A glutamine projecting from a helix was a landmark of this site on the DUF4911 domain-containing protein from Desulfuromonadales. Beside it lay a patch of leucines, and beyond them a strand and a proline-bearing loop. The binder was a nanobody. No experiment was performed: all structures and outcomes were computed.

Target sequence: MLEKLYFIVSRKDIGYMRFILESYDGLLFMRTIDAAKGLIEVGFHPSRRQDALALLQSLTVEVGLEPADPPADLAEL

Starting nanobody: QVQLQESGGGLVQPGGSLRLSCAASGSISRFLFMGWYRQAPGKQREQVATITIDGNTAYADSVKGRFTISRDNAKNTVYLQMNSLKPEDTAVYYCNAEAAALGRGGGASWGQGTQVTVSS

The two are predicted to dock like this:
Amino acid sequence: MLEKLYFIVSRKDIGYMRFILESYDGLLFMRTIDAAKGLIEVGFHPSRRQDALALLQSLTVEVGLEPADPPADLAEL
Amino acid sequence: QVQLQESGGGLVQPGGSLRLSCAASGSISRFLFMGWYRQAPGKQREQVATITIDGNTAYADSVKGRFTISRDNAKNTVYLQMNSLKPEDTAVYYCNAEAAALGRGGGASWGQGTQVTVSS
């Protein structure tokens, strides 16, 4: 089961984020949850956690990712 | 839900040092990211430093070599050591933490902030 984190990112950087994450085939899986707010979901396998977090950490510096809460409907089951 | 409380801010002269603390009301060992952000008047909040569950650290370019983030799991506290402070470091500093667990206290926790003012 994927571990999931949620971030706010500037809308101008969503395409860049997708491009970067696709370059790391299968490490991180991104979904845009709310494009107007810039809310994204990023998922990774627990077995790849260390590498996934390292990439996210570098992106936090590069594009100013801000941690966010999951949508309320995703908090159930 | 884990509560975060920042402390250690204050007024300091350029070149001075401060150590910020972020005390959590519960265990920090499960947070995948913890970090410090700052917001100056009229500006967007920006990342300053982060530390992962594995202990890896990263810094904004503007603070590299001057600031050090660390965590003490036994005290449930994350620190930001700030050296060689400049007027440009003046801001409210916020601690945050993020857990990945869906539906079980997952999501982001933010503190209320502590003011750092660097002025001659």

Residues were numbered sequentially along each chain, not by an antibody scheme. At the outset, the nanobody's CDR1 loop covered target Leu5 and Leu53, CDR2 met the glutamine, Gln57, and CDR3 and the framework gathered around target Pro67. Each mutant was compared with the parent, the best design up to that point.

## Positions 58 and 107

The first mutant had serine in place of Ala58 in CDR2 and arginine in place of Gly107 in CDR3. Its predicted affinity declined. Ala58 had rested against target Gln57, while Gly107 had only grazed target Asp69 and Pro70. The mutant could not be placed reliably on the target, and neither substitution could be blamed individually.

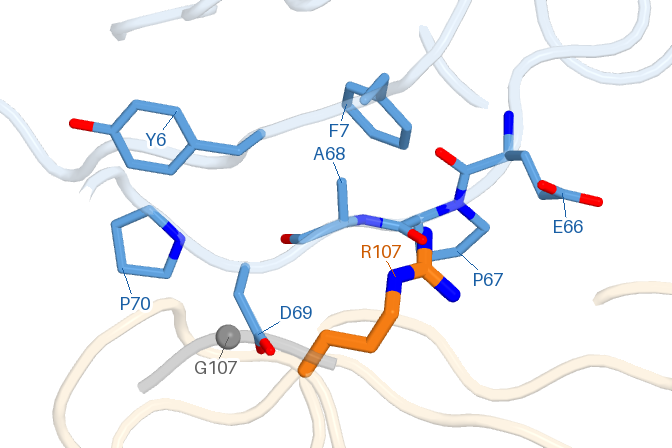
Arginine (orange) in place of Gly107 (gray), overlaid on the parent's pose near target Asp69 and Pro70 (blue). Throughout, dashed lines are the polar contacts of just the one model drawn; the description keeps to bonds found in a majority of the models.

## Asparagine at 33

With asparagine in place of Phe33 in CDR1, the modelled complex seemed more loosely bound. The phenyl ring had lain against target Leu5, Leu53, Leu56 and Gln57, whereas the mutant had no dependable binding arrangement. A small polar amide was probably a poor cover for this leucine patch.

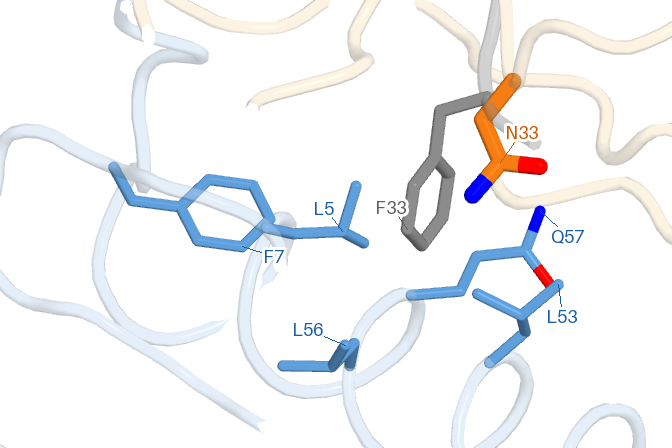
Asparagine in place of Phe33, overlaid on the parent's pose with target Leu5, Leu53, Leu56 and Gln57.

## Tyrosine at 57

The verdict on tyrosine in place of Thr57 in CDR2 was that predicted binding was unaffected. Both side chains merely brushed target Gln57, so the added ring apparently found nothing to cover.

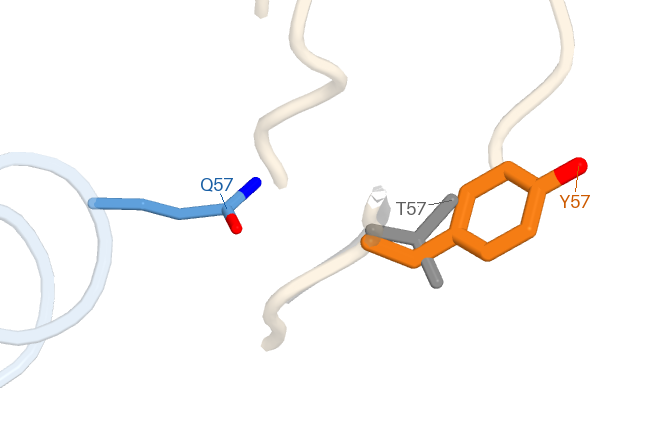
Tyrosine in place of Thr57, beside target Gln57.

## Asparagine at 57

Relative to the parent, asparagine in place of Thr57 made the computed interaction neither stronger nor weaker. Although two amides can hydrogen-bond, the asparagine remained in only glancing contact with target Gln57.

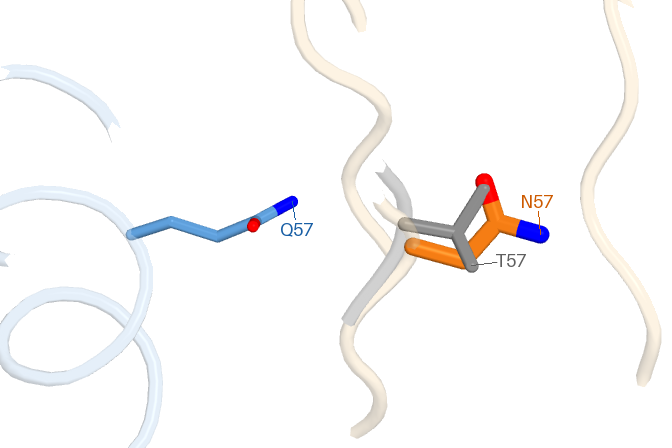
Asparagine in place of Thr57, beside target Gln57.

## Aspartate at 98

Aspartate in place of Glu98 in CDR3 was predicted to be neutral for binding. The shorter acid still lay against target Leu5 and Pro67 but lost the glutamate's hydrogen bond to the backbone of target Tyr6. That bond therefore appeared dispensable.

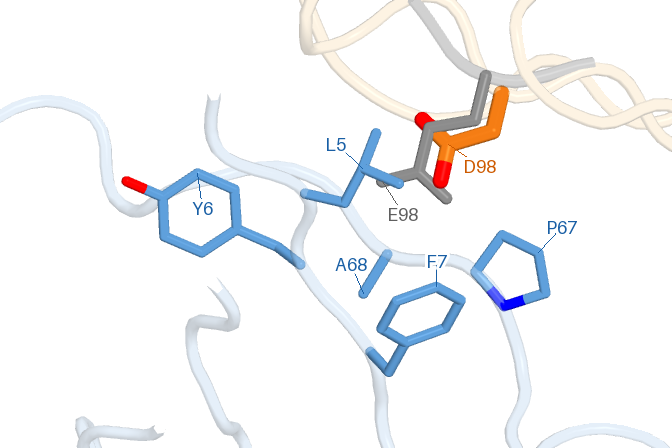
Aspartate in place of Glu98, with target Leu5, Tyr6 and Pro67.

## Position 103

With arginine in place of Gly103 in CDR3, predicted binding remained comparable. The glycine had skimmed target Ala75, and the arginine found no lasting partner. Binder Ala101 gained contacts with target Tyr6 and Pro70, without evident benefit.

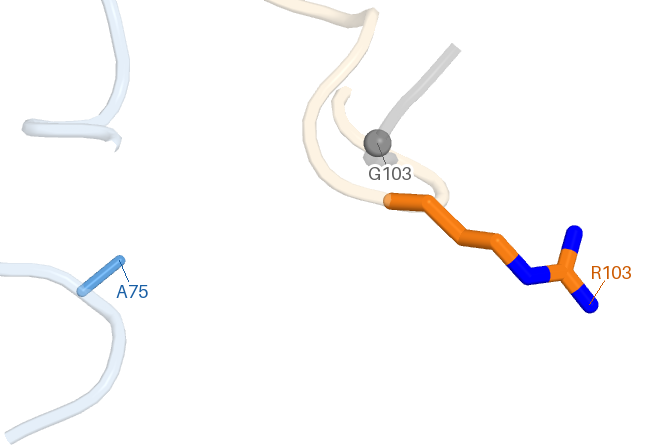
Arginine in place of Gly103, near target Ala75.

## Positions 57 and 58

For the mutant with tryptophan in place of Thr57 and proline in place of Ala58, the computed affinity fell. No reliable complex emerged. Because position 57 had been peripheral and tolerant, suspicion fell on the proline, which replaced a residue lying against target Gln57 and would constrain the backbone. The pair could not prove this.

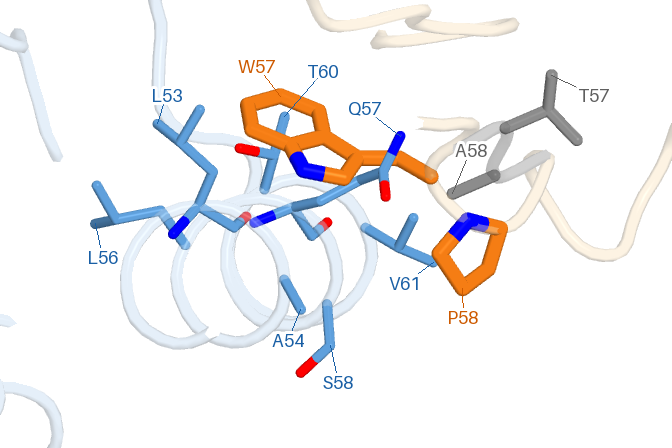
Tryptophan in place of Thr57 and proline in place of Ala58, overlaid on the parent's pose near target Gln57, Thr60 and Val61.

## Positions 32 and 54

With glutamate in place of Leu32 in CDR1 and leucine in place of Asp54 in CDR2, the modelled complex seemed less tightly bound. Leu32 had nestled against target Leu5 and Leu53, and Asp54 against target Gln50; the mutant's position was uncertain. Burying a charge among leucines could have been costly, but the two substitutions were not separated.

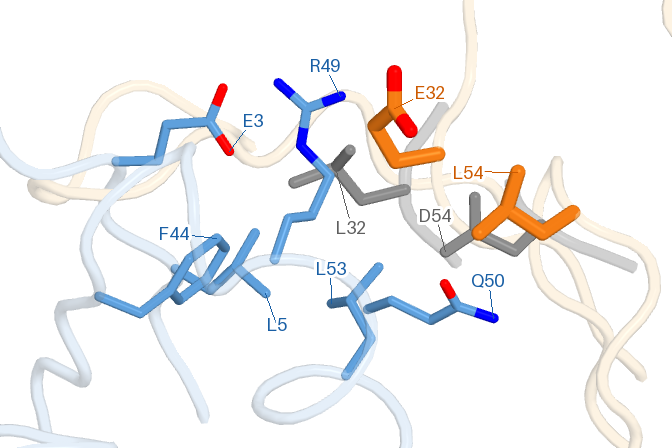
Glutamate in place of Leu32 and leucine in place of Asp54, overlaid on the parent's pose with target Leu5, Gln50 and Leu53.

## Position 53

For lysine in place of Ile53 in CDR2, the upshot was unchanged predicted binding. The isoleucine had scarcely reached target Arg49 and Leu53, and the lysine made no persistent contact, so little seemed to be at stake.

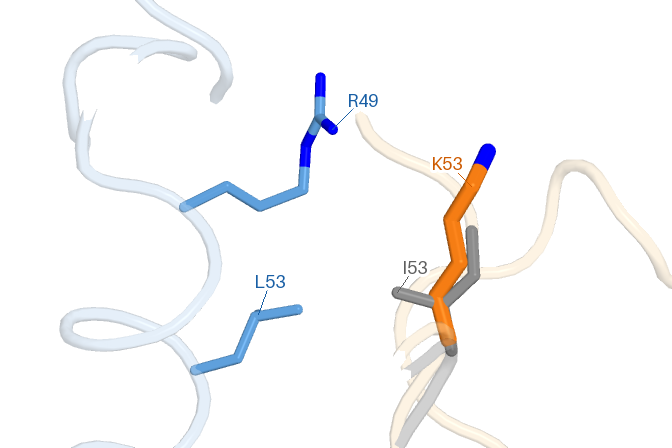
Lysine in place of Ile53, near target Arg49 and Leu53.

## Threonine at 58

Threonine in place of Ala58 made the predicted interaction weaker than the parent's. The alanine had fitted against target Gln57, but the mutant could not be positioned with confidence. This single substitution suggested that the spot suited a small, nonpolar methyl group, consistent with the earlier serine and proline mutants.

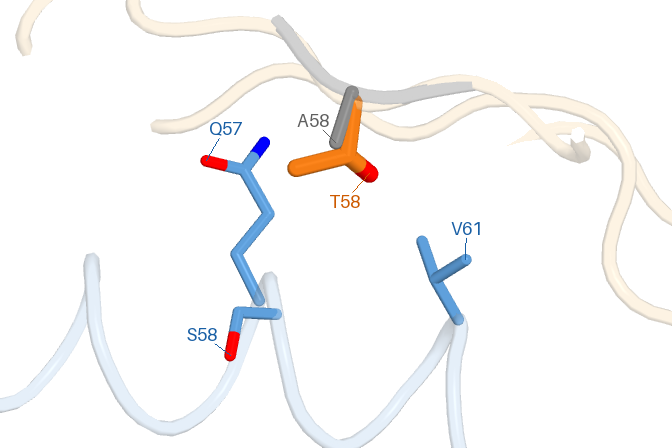
Threonine in place of Ala58, overlaid on the parent's pose with target Gln57, Ser58 and Val61.

## Serine at 57

Serine in place of Thr57 was likely neutral for binding, according to the prediction. Like threonine, tyrosine and asparagine, it only grazed target Gln57. The starting design remained the parent.

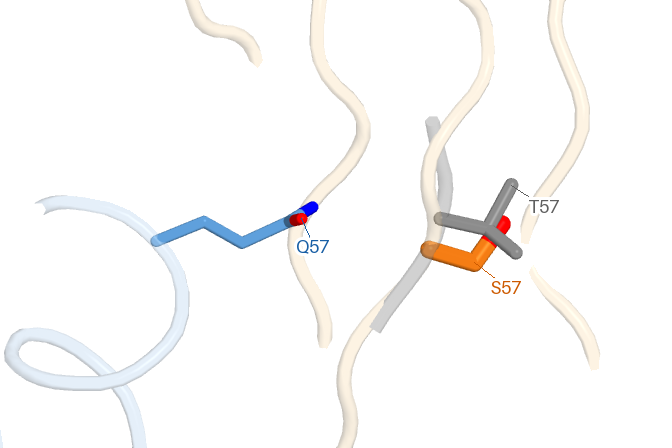
Serine in place of Thr57, beside target Gln57.

## Tyrosine at 54

With tyrosine in place of Asp54, predicted binding improved greatly. The aspartate had touched only target Gln50. The tyrosine lay against target Arg49, Gln50 and Leu53 and hydrogen-bonded to the arginine. Its broad ring and polar hydroxyl apparently suited a helix surface that mixed hydrocarbon with polar groups. This mutant became the parent.

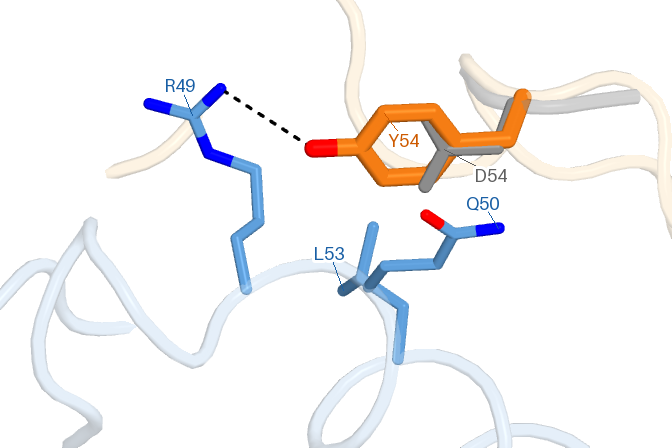
Tyrosine in place of Asp54, with target Arg49, Gln50 and Leu53.

## Positions 33 and 102

For the mutant with valine in place of Phe33 and tyrosine in place of Leu102 in CDR3, the predicted affinity declined steeply. Phe33 had covered the target's leucine patch and Leu102 had leaned on target Glu3, but no trustworthy arrangement was found for the mutant. Valine may have been too small for the patch, although the tyrosine could also have contributed.

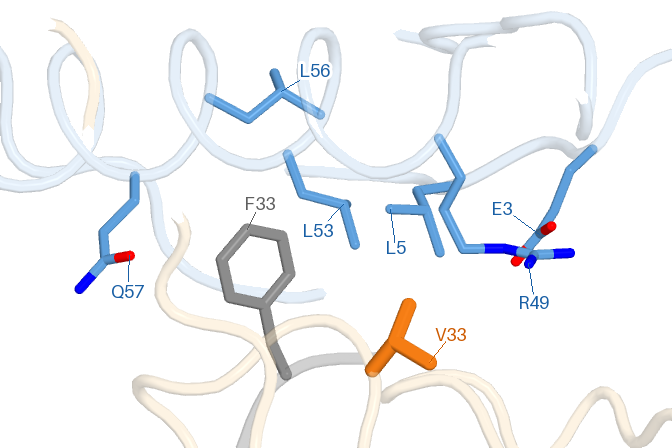
Valine in place of Phe33, with target Leu5, Leu53, Leu56 and Gln57.

## Asparagine at 102

With asparagine in place of Leu102, the modelled complex seemed more tightly bound. The leucine's contact with target Glu3 gave way to a hydrogen bond with the backbone of target Leu2, and binder Glu98 gained a contact with target Phe7. An amide probably suited the accessible backbone here better than a hydrocarbon did. The substitution was carried forward alongside Tyr54.

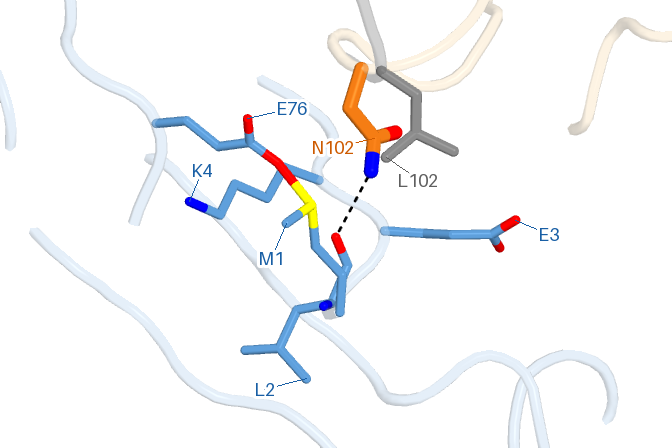
Asparagine in place of Leu102, with target Leu2, Glu3 and Lys4.

## Positions 33 and 54

The result for tryptophan in place of Phe33 together with methionine in place of Tyr54 was poorer predicted binding. The tryptophan kept target Leu56 and Gln57 and reached Phe7 and Thr60, but left Leu5 and Leu53. The methionine touched only target Gln50, giving up Leu53 and the hydrogen bond to Arg49. Binder Leu32 gained target Glu3, while binder Glu98 lost target Phe7. Either substitution could have been responsible, since both withdrew contact from target Leu53.

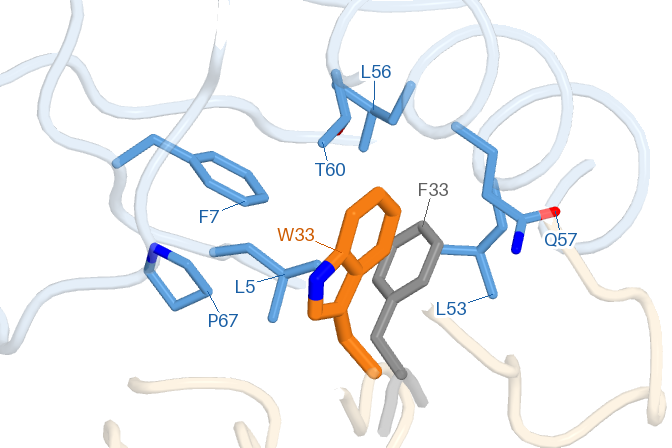
Tryptophan in place of Phe33, with target Leu5, Phe7, Leu53, Leu56, Gln57 and Thr60.

## Positions 98 and 100

Relative to the parent, leucine in place of Glu98 and aspartate in place of Ala100, both in CDR3, made the computed interaction stronger. The leucine kept the contacts with target Leu5, Phe7 and Pro67, plausibly matching these nonpolar neighbors better than an acid had. The aspartate touched target Glu3, as the alanine had, and added a hydrogen bond to the backbone of target Lys4, at the price of bringing like charges close. Binder Ala101 also gained contact with that lysine. The credit could not be divided, and both substitutions passed into the parent.

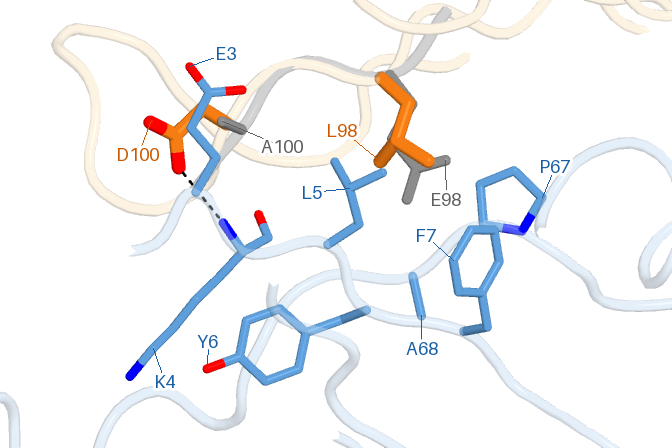
Leucine in place of Glu98 and aspartate in place of Ala100, with target Glu3, Lys4, Leu5, Phe7 and Pro67.

## Position 56

Arginine in place of Asn56 in CDR2 was expected to be neutral for binding. The hydrogen bond to target Gln57 survived, presumably because it came from the binder's backbone. New side-chain contacts with target Ala54 and Gln57 brought no clear gain, and the parent was retained.

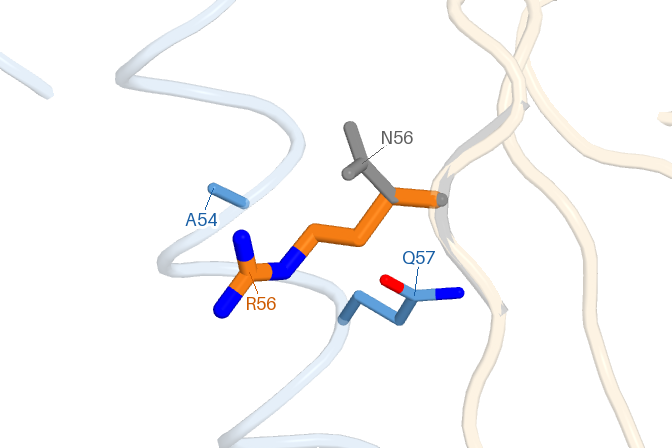
Arginine in place of Asn56, with target Ala54 and Gln57.

## What the predictions favored

The best design carried Tyr54, Leu98, Asp100 and Asn102. It was predicted to bind far better than the starting nanobody, with a confidently modelled interface.

Final nanobody: QVQLQESGGGLVQPGGSLRLSCAASGSISRFLFMGWYRQAPGKQREQVATITIYGNTAYADSVKGRFTISRDNAKNTVYLQMNSLKPEDTAVYYCNALADANGRGGGASWGQGTQVTVSS

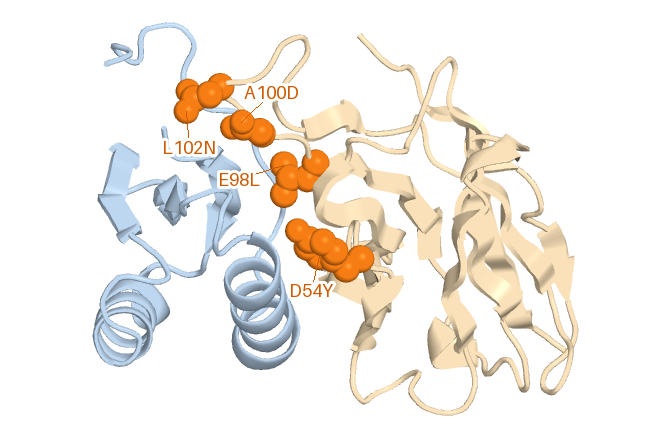
The final complex, with the target pale blue, the binder pale orange and the substituted side chains as orange spheres.

Along the target's helix, the predictions favored nonpolar cover for the leucine patch from binder Leu32 and Phe33, and a tyrosine at 54 spanning target Arg49, Gln50 and Leu53. Target Gln57 was held by hydrogen bonds from binder Thr50 and the backbone at 56, with the small Ala58 alongside.

Along the target's strand, they favored binder Leu98 against target Leu5, Phe7 and Pro67, in combination with Asp100. Short polar side chains at binder positions 100 and 102 reached the backbone of target Lys4 and Leu2, and binder Ala101 paired with Lys4 backbone to backbone. Binder Tyr37 and Trp110 against target Pro67, and the salt bridge from binder Arg45 to target Glu66, persisted but were never varied.

Binder positions 53, 56, 57 and 103 tolerated single substitutions without predicted gain. The predictions argued most directly against a small polar residue at 33 and a branched one at 58. Less certainly, because the substitutions came in pairs, they also disfavored a charge at 32, a smaller or larger hydrophobic residue at 33, and giving up the tyrosine at 54.